# A nanobody against Hephaestia hemagglutinin

Our target was this sequence from Hephaestia hemagglutinin: MADPRWVPARIAYEQDVRALAGEARRREAEGESPEAIARDLVRRRNALKQRFRADDDPGVVALMEQRNRLKYGDPIGPDADWLFRKYRSWEAVIAAACRPARIAPS

The starting binder was a 119-residue nanobody: QVQLVESGGGLVQPGGSLRLSCAASGFTLSDYDNYWVRQAPGKGPEWLSHMDGGSGSTKYTDSVKGRFTISRDNAKNTLYLQMNSLKPDDTAVYYCVAEDDGFLEDEYWGQGTQVTVSS

Here is the predicted structure of the unmutated complex.
Amino acid sequence: MADPRWVPARIAYEQDVRALAGEARRREAEGESPEAIARDLVRRRNALKQRFRADDDPGVVALMEQRNRLKYGDPIGPDADWLFRKYRSWEAVIAAACRPARIAPS
Amino acid sequence: QVQLVESGGGLVQPGGSLRLSCAASGFTLSDYDNYWVRQAPGKGPEWLSHMDGGSGSTKYTDSVKGRFTISRDNAKNTLYLQMNSLKPDDTAVYYCVAEDDGFLEDEYWGQGTQVTVSS
Repeated sequence: MADPRWVPARIAYEQDVRALAGEARRREAEGESPEAIARDLVRRRNALKQRFRADDDPGVVALMEQRNRLKYGDPIGPDADWLFRKYRSWEAVIAAACRPARIAPS
Repeated sequence: QVQLVESGGGLVQPGGSLRLSCAASGFTLSDYDNYWVRQAPGKGPEWLSHMDGGSGSTKYTDSVKGRFTISRDNAKNTLYLQMNSLKPDDTAVYYCVAEDDGFLEDEYWGQGTQVTVSS
């Protein structure tokens, strides 16, 4: 059962990330450096995560920070260099931003 | 259909061992980050262990480090948690979680398996 506070914020977050992905595809088509695009996308995604955390229940925020510390060693999320080390190319970091979302419940 | 099914829970005495299994279907575990999470009665979930999908690198929270081991058999598409030196405080429902490591970080949770550590 989805947490009602999570479902609306999650949908808004997904819409904003999709907008970033669309922008990234246009910037690639216009010839912008993959590194520049990727670094900007990661910075903006982390800013979105912080914005939505400010409106969340403190208990939910603490739980998400626990997961992030376990995975990334950071309460918010990975920086661009972390993702580059994982994916080994800036193009692959951009592709991670563009990966289709699973549709939320129903 | 994406599905995660945990098994191997049960009643065990303090100091005992259990091995939990999590069979994945509808997707490949090694394409995702994998976790074990537990929830004790009246408490929030606790993230115990992480395995990176690609590299297989593992991490543990302090409360289980040295006692629990996460592993994965890619041929069987199954994640495991070997639990040794069990304590009453380990009593909980244990969940397997797969996370898409894209920007959305979608999570898929299993139904859980009960572990009870009692004399």

The site was mostly helical. The binder's CDR3 loop lay among target Val17, Leu41, Val42, Ala96 and Ala97, with basic residues such as Arg45, Lys49 and Arg99 around them. CDR1, CDR2 and the framework met the target stretch from Leu63 to Lys71. Numbering runs sequentially along each chain and follows no antibody scheme.

Every structure here was computed, and every statement about binding is a prediction from those models, with nothing measured.

## The CDR3 loop

Let's begin with Y108D. In simulations of the complex, this variant bound far less favorably than the starting design. Binder Tyr108 had rested against target Arg102. Aspartate might seem a natural partner for arginine, but no reliable pose emerged, so we couldn't say which contacts survived.

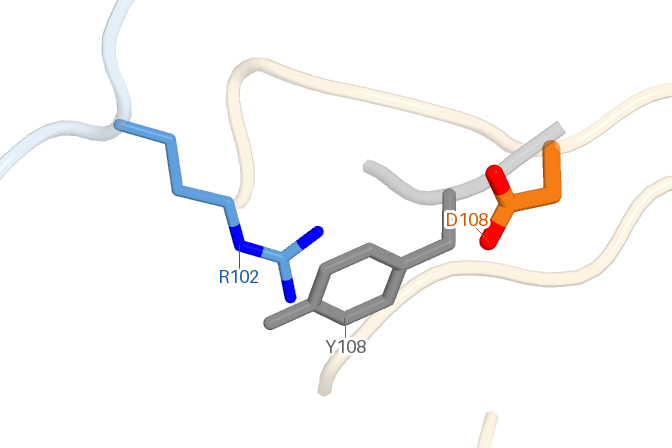
Y108D beside target Arg102, with the old side chain in gray, the new one in orange and target residues in blue. Each close-up shows one of several predicted models, with close polar atoms joined by dashes; the text goes by what most predictions agree on, which may be fewer bonds.

Next came D101I/G102V/E105L, which in silico lowered affinity sharply. Binder Val102 reached target Leu83, Ala96 and Ala97, but the pose moved. Binder position 101 lost its salt bridges to target Lys86 and Arg99, and position 105 lost those to Lys49 and Arg67. Stripping two acids from this basic site may have been costly, though no mutation was isolated.

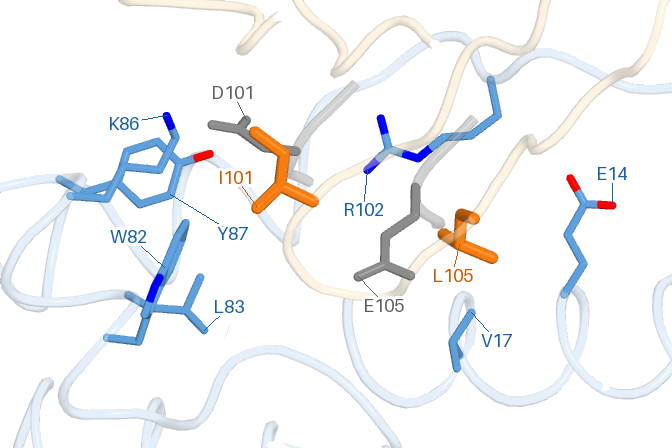
D101I and E105L with target Glu14, Val17, Lys86 and Tyr87.

For G102W, the computed verdict was a gain. The binder's glycine had only grazed the target. Tryptophan packed against target Val42, Arg45, Pro78, Leu83, Tyr87, Val93 and Ala97, and its backbone hydrogen-bonded to Arg45. Filling this largely hydrophobic pocket apparently outweighed losing the salt bridge from binder Asp101 to target Lys86. This variant became the current lead.

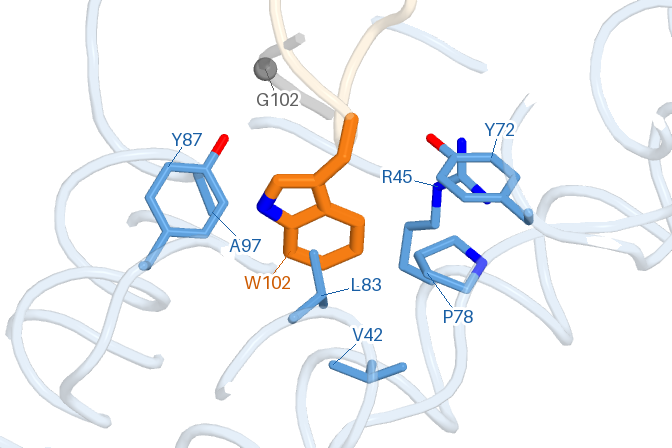
G102W among target Val42, Arg45, Leu83 and Tyr87, with the old binder overlaid on the new pose.

With W102K, predicted binding was far worse than that of the current lead. Lysine gave up the entire pocket and touched only target Arg99, in a shifted pose. A positive charge was probably ill suited to a greasy hollow edged by arginines.

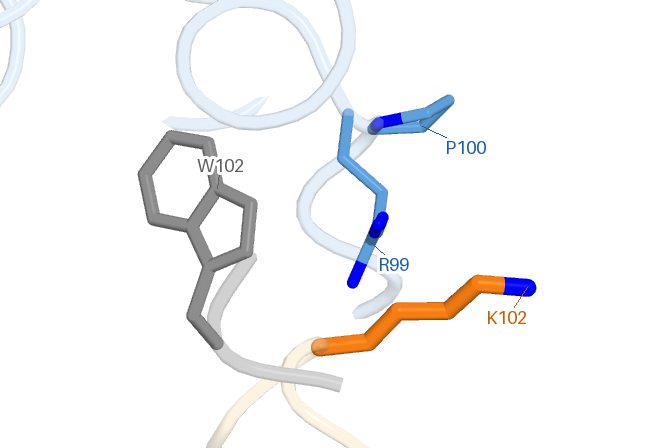
W102K near target Arg99 and Pro100, with the old binder overlaid on the new pose.

The thing to know about E107D is that it weakened the modeled interaction. Aspartate kept the salt bridge to target Arg67 but lost glutamate's packing against it, along with a backbone hydrogen bond to target Arg5. That suggested reach mattered here beyond charge alone.

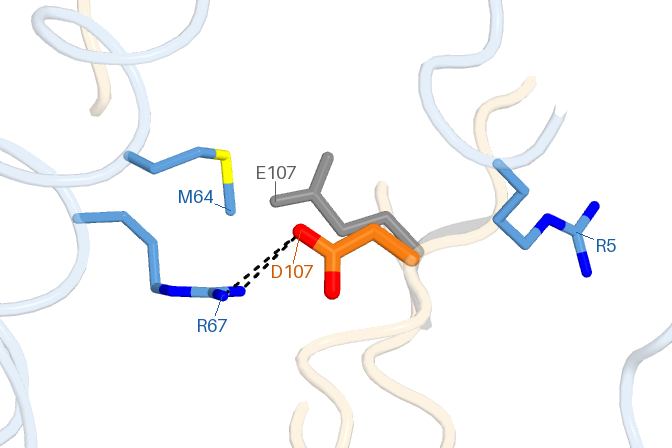
E107D with target Arg5, Met64 and Arg67.

In simulations, E99D/D101F/W102L bound much less favorably than the current lead. Binder Glu99 had bridged target Arg67 and Lys71, Asp101 had touched target Ala96, and Trp102 had filled the pocket. The shorter acid and smaller pocket residue were both plausible culprits, but without a trustworthy pose we couldn't tell.

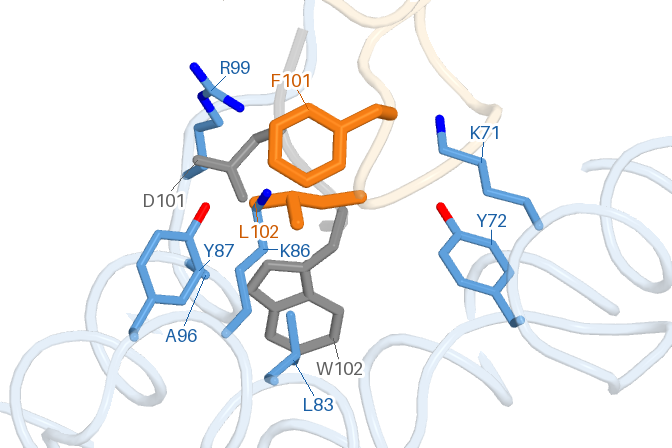
W102L and D101F with target Leu83, Lys86, Tyr87 and Ala96.

## CDR1 and the tip of CDR3

In silico, F27S/Y32F/Y35Q cut affinity steeply. Binder Phe27 and Tyr32 had both packed against target Ile103. Afterwards, Ser27 made no lasting contact and Phe32 kept only target Arg102, while Gln35 still lay against target Arg67. Losing the cover over Ile103 may have hurt, but the mutations weren't tested separately.

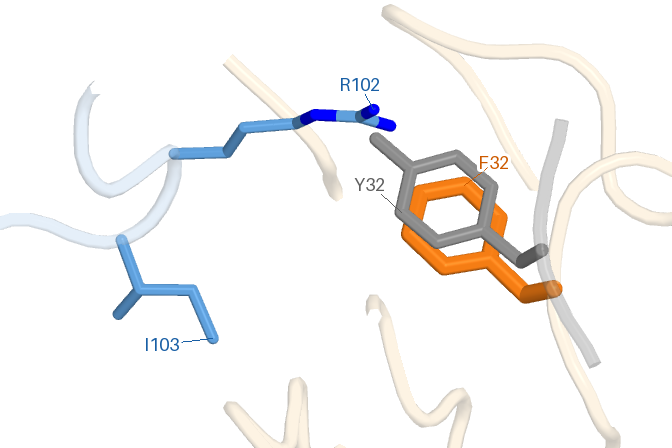
Y32F with target Arg102 and Ile103.

For L104P, the prediction was a large loss. The binder's leucine had packed on target Glu14 and Val17, whereas proline landed by target Tyr13, Lys49, Phe52 and Arg53 as the pose changed. Proline restricts the backbone and lacks an amide hydrogen, so it may have reshaped the loop.

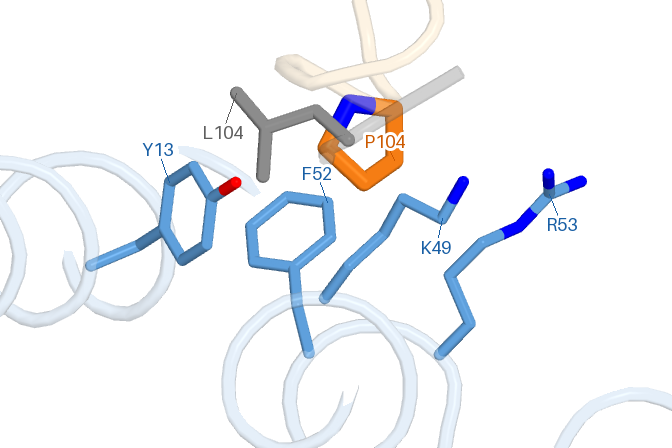
L104P with target Tyr13, Lys49, Phe52 and Arg53, the old binder overlaid on the new pose.

After F103N, modeled binding fell far below that of the current lead. The binder's phenylalanine had nestled among target Val17, Leu20, Ala21, Leu41 and Ala97, with backbone hydrogen bonds to Tyr13 and Arg45. Asparagine merely brushed the surface, and the binder moved. This second hydrophobic patch seemed to need a large nonpolar side chain.

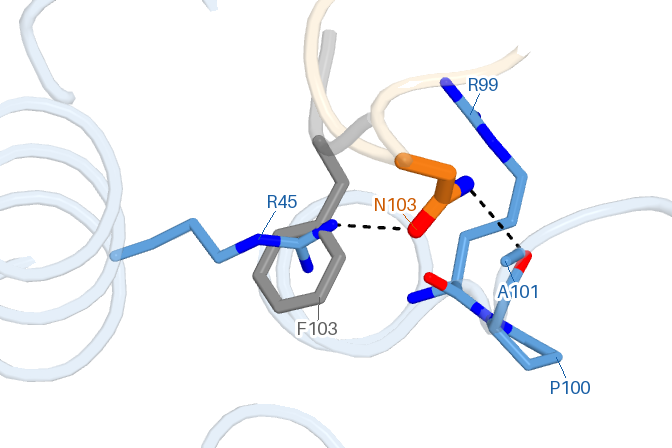
F103N near target Arg45, Arg99, Pro100 and Ala101, with the old binder overlaid on the new pose.

## Across the three loops

What about Y32F/H50Y/E107W? It strengthened the predicted interaction. Binder Phe32 still packed on target Arg102 and Ile103, and Tyr50, like the histidine before it, on target Leu70 and Lys71. Binder Trp107 gave up a salt bridge but covered target Met64 as well as Arg67, and binder Tyr35 gained a hydrogen bond to Arg67.

Broader packing at 107 was a tempting explanation, though no mutation could take the credit alone. All three were carried forward, alongside G102W, as the current lead.

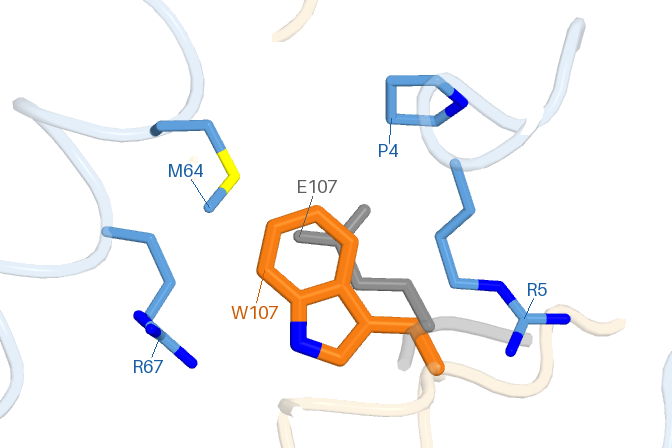
E107W with target Pro4, Arg5, Met64 and Arg67.

In simulations, W102Y/W107Y/Y108V bound far less favorably than the current lead. The pose shifted, with binder Tyr102 leaving the pocket for target Lys71, Trp82 and Lys86, and binder Phe103 losing target Val17 and Leu20. Binder Tyr107 still reached target Met64 and Arg67, while Val108 lost a hydrogen bond to the backbone of target Ile103. The vacated pocket was a likely cause, though unproven.

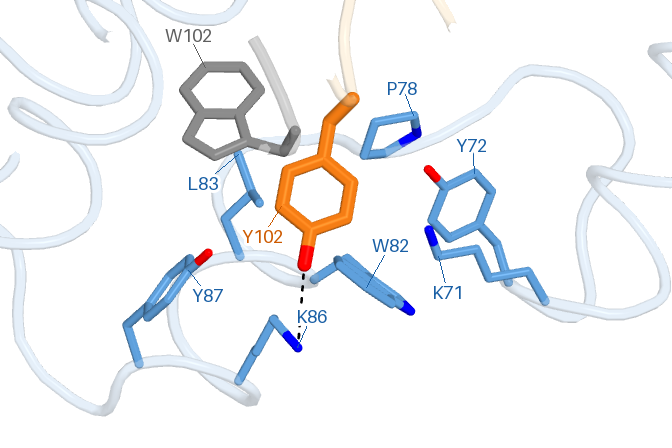
W102Y with target Lys71, Trp82, Lys86 and Tyr87.

L104P came up again on this background, and in silico it lowered affinity greatly. Leucine's backbone hydrogen bond to target Arg10 and its packing on Glu14 gave way to contacts with target Tyr13 and Phe52. The pose moved again, consistent with proline distorting the loop.

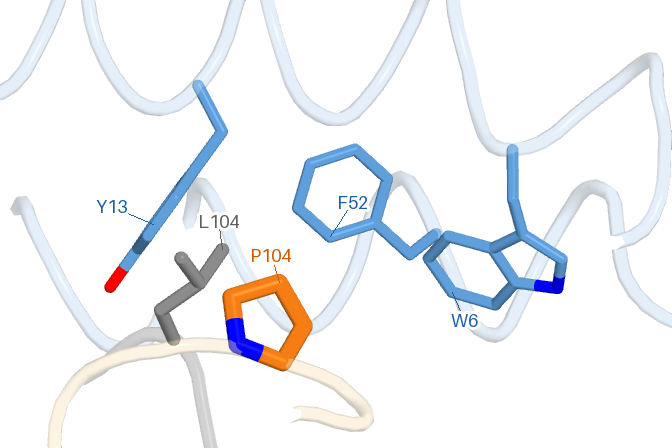
L104P with target Trp6, Tyr13 and Phe52, the old binder overlaid on the new pose.

The computed verdict on Y50N/K59W/E105W was a heavy loss. Binder Asn50 and Trp59 no longer held target Leu70 and Lys71. Binder Trp105 found packing, including target Tyr13 and Met64, but forfeited salt bridges to Arg45, Lys49 and Arg67. With the pose shifted too, any of these losses could have contributed.

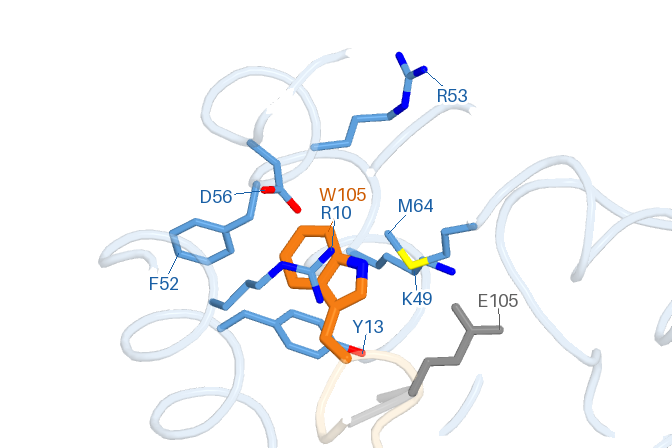
E105W with target Arg10, Tyr13, Lys49 and Met64, the old binder overlaid on the new pose.

## The charged positions

With D33H, expected binding was much worse than that of the current lead. The binder's aspartate had formed salt bridges with target Lys71 and Lys86, and histidine hardly reached either. A mostly neutral ring presumably couldn't replace an acid between two lysines.

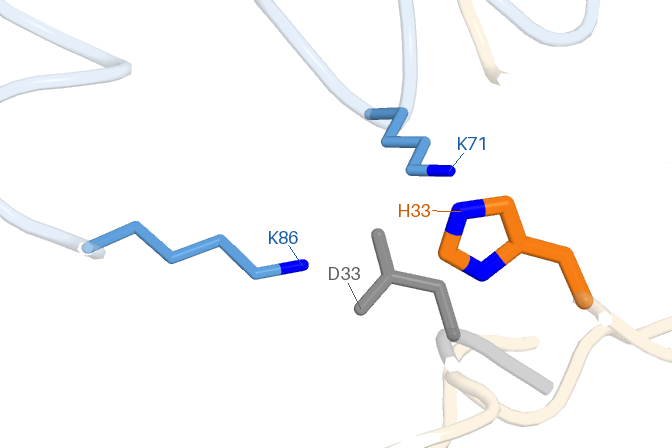
D33H with target Lys71 and Lys86.

The point about D101S is that it left the modeled interaction essentially unchanged. By now binder Asp101 only skimmed target Ala96 and Arg99, and serine skimmed Ala96, so there was probably little to lose. The current lead stayed.

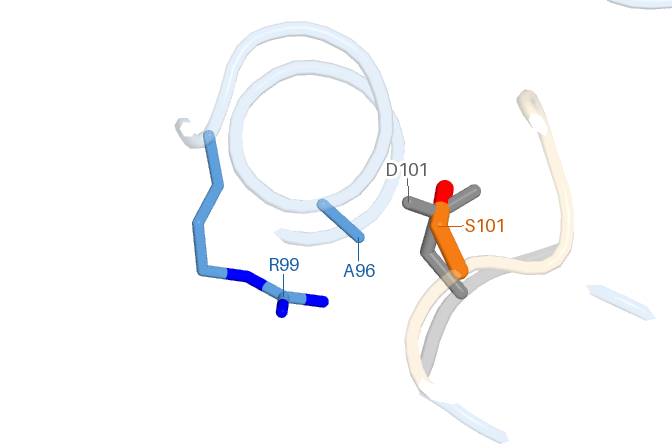
D101S with target Ala96 and Arg99.

In simulations, K59Q bound about as favorably as the current lead and wasn't adopted. Glutamine kept the packing on target Leu70 but dropped lysine's hydrogen bond to the backbone of target Lys71. Neither that bond nor the charge appeared essential.

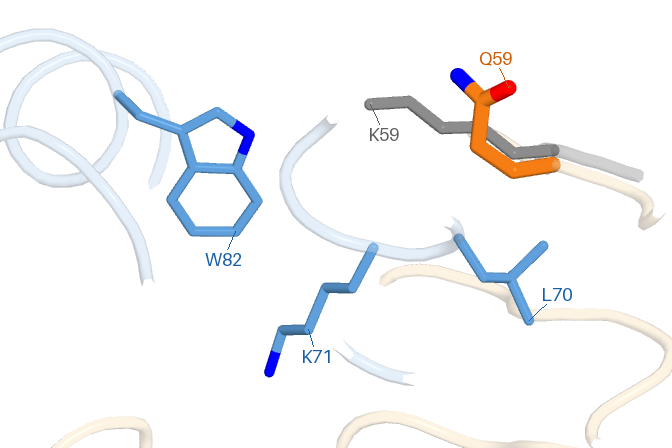
K59Q with target Leu70, Lys71 and Trp82.

In silico, E105H lowered affinity. Binder Glu105 had paired with target Arg45, Lys49 and Arg67, whereas histidine managed only a hydrogen bond to Arg45. This single mutation supported what the leucine and tryptophan variants had suggested, that this basic cluster preferred an acid.

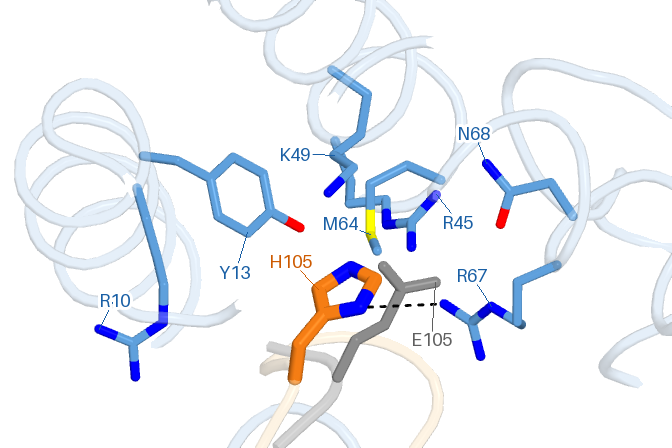
E105H with target Arg45, Lys49 and Arg67.

## The whole interface

The best design carried Y32F/H50Y/G102W/E107W. It was predicted to bind far better than the starting nanobody, with a confidently modeled interface.

Here is its sequence: QVQLVESGGGLVQPGGSLRLSCAASGFTLSDFDNYWVRQAPGKGPEWLSYMDGGSGSTKYTDSVKGRFTISRDNAKNTLYLQMNSLKPDDTAVYYCVAEDDWFLEDWYWGQGTQVTVSS

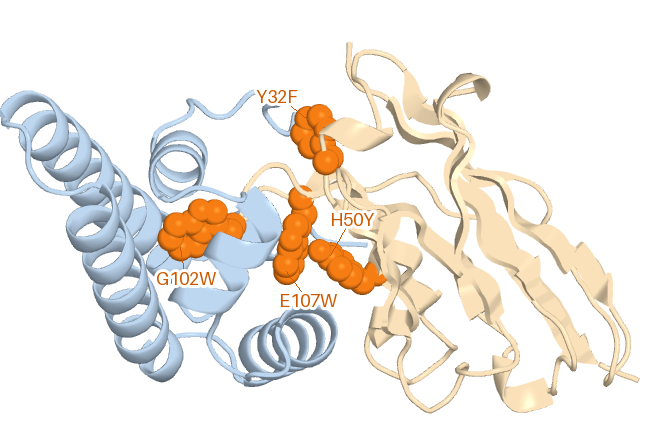
The final complex, with the target in pale blue, the binder in pale orange and side chains that differ from the start as orange spheres.

So what did this target want? The predictions favored two large aromatics at the tip of the binder's CDR3: Trp102 in the pocket formed by target Val42, Leu83, Tyr87 and Val93, and Phe103 against target Val17, Leu20 and Leu41. They also favored acids facing the basic rim, with binder Asp33 between target Lys71 and Lys86, and binder Glu105 among target Arg45, Lys49 and Arg67. Binder Glu99 made similar salt bridges but was never changed alone.

At the edges, the favored design had binder aromatics at 27, 32 and 108 over target Ile103, at 50 over target Leu70 and at 107 over target Met64, though most of that evidence came from combined mutations. Binder positions 59 and 101 tolerated glutamine and serine, respectively.

The models argued against lysine at binder position 102, asparagine at 103, proline at 104, aspartate at 107 or 108, and giving up the acids at 33 and 105.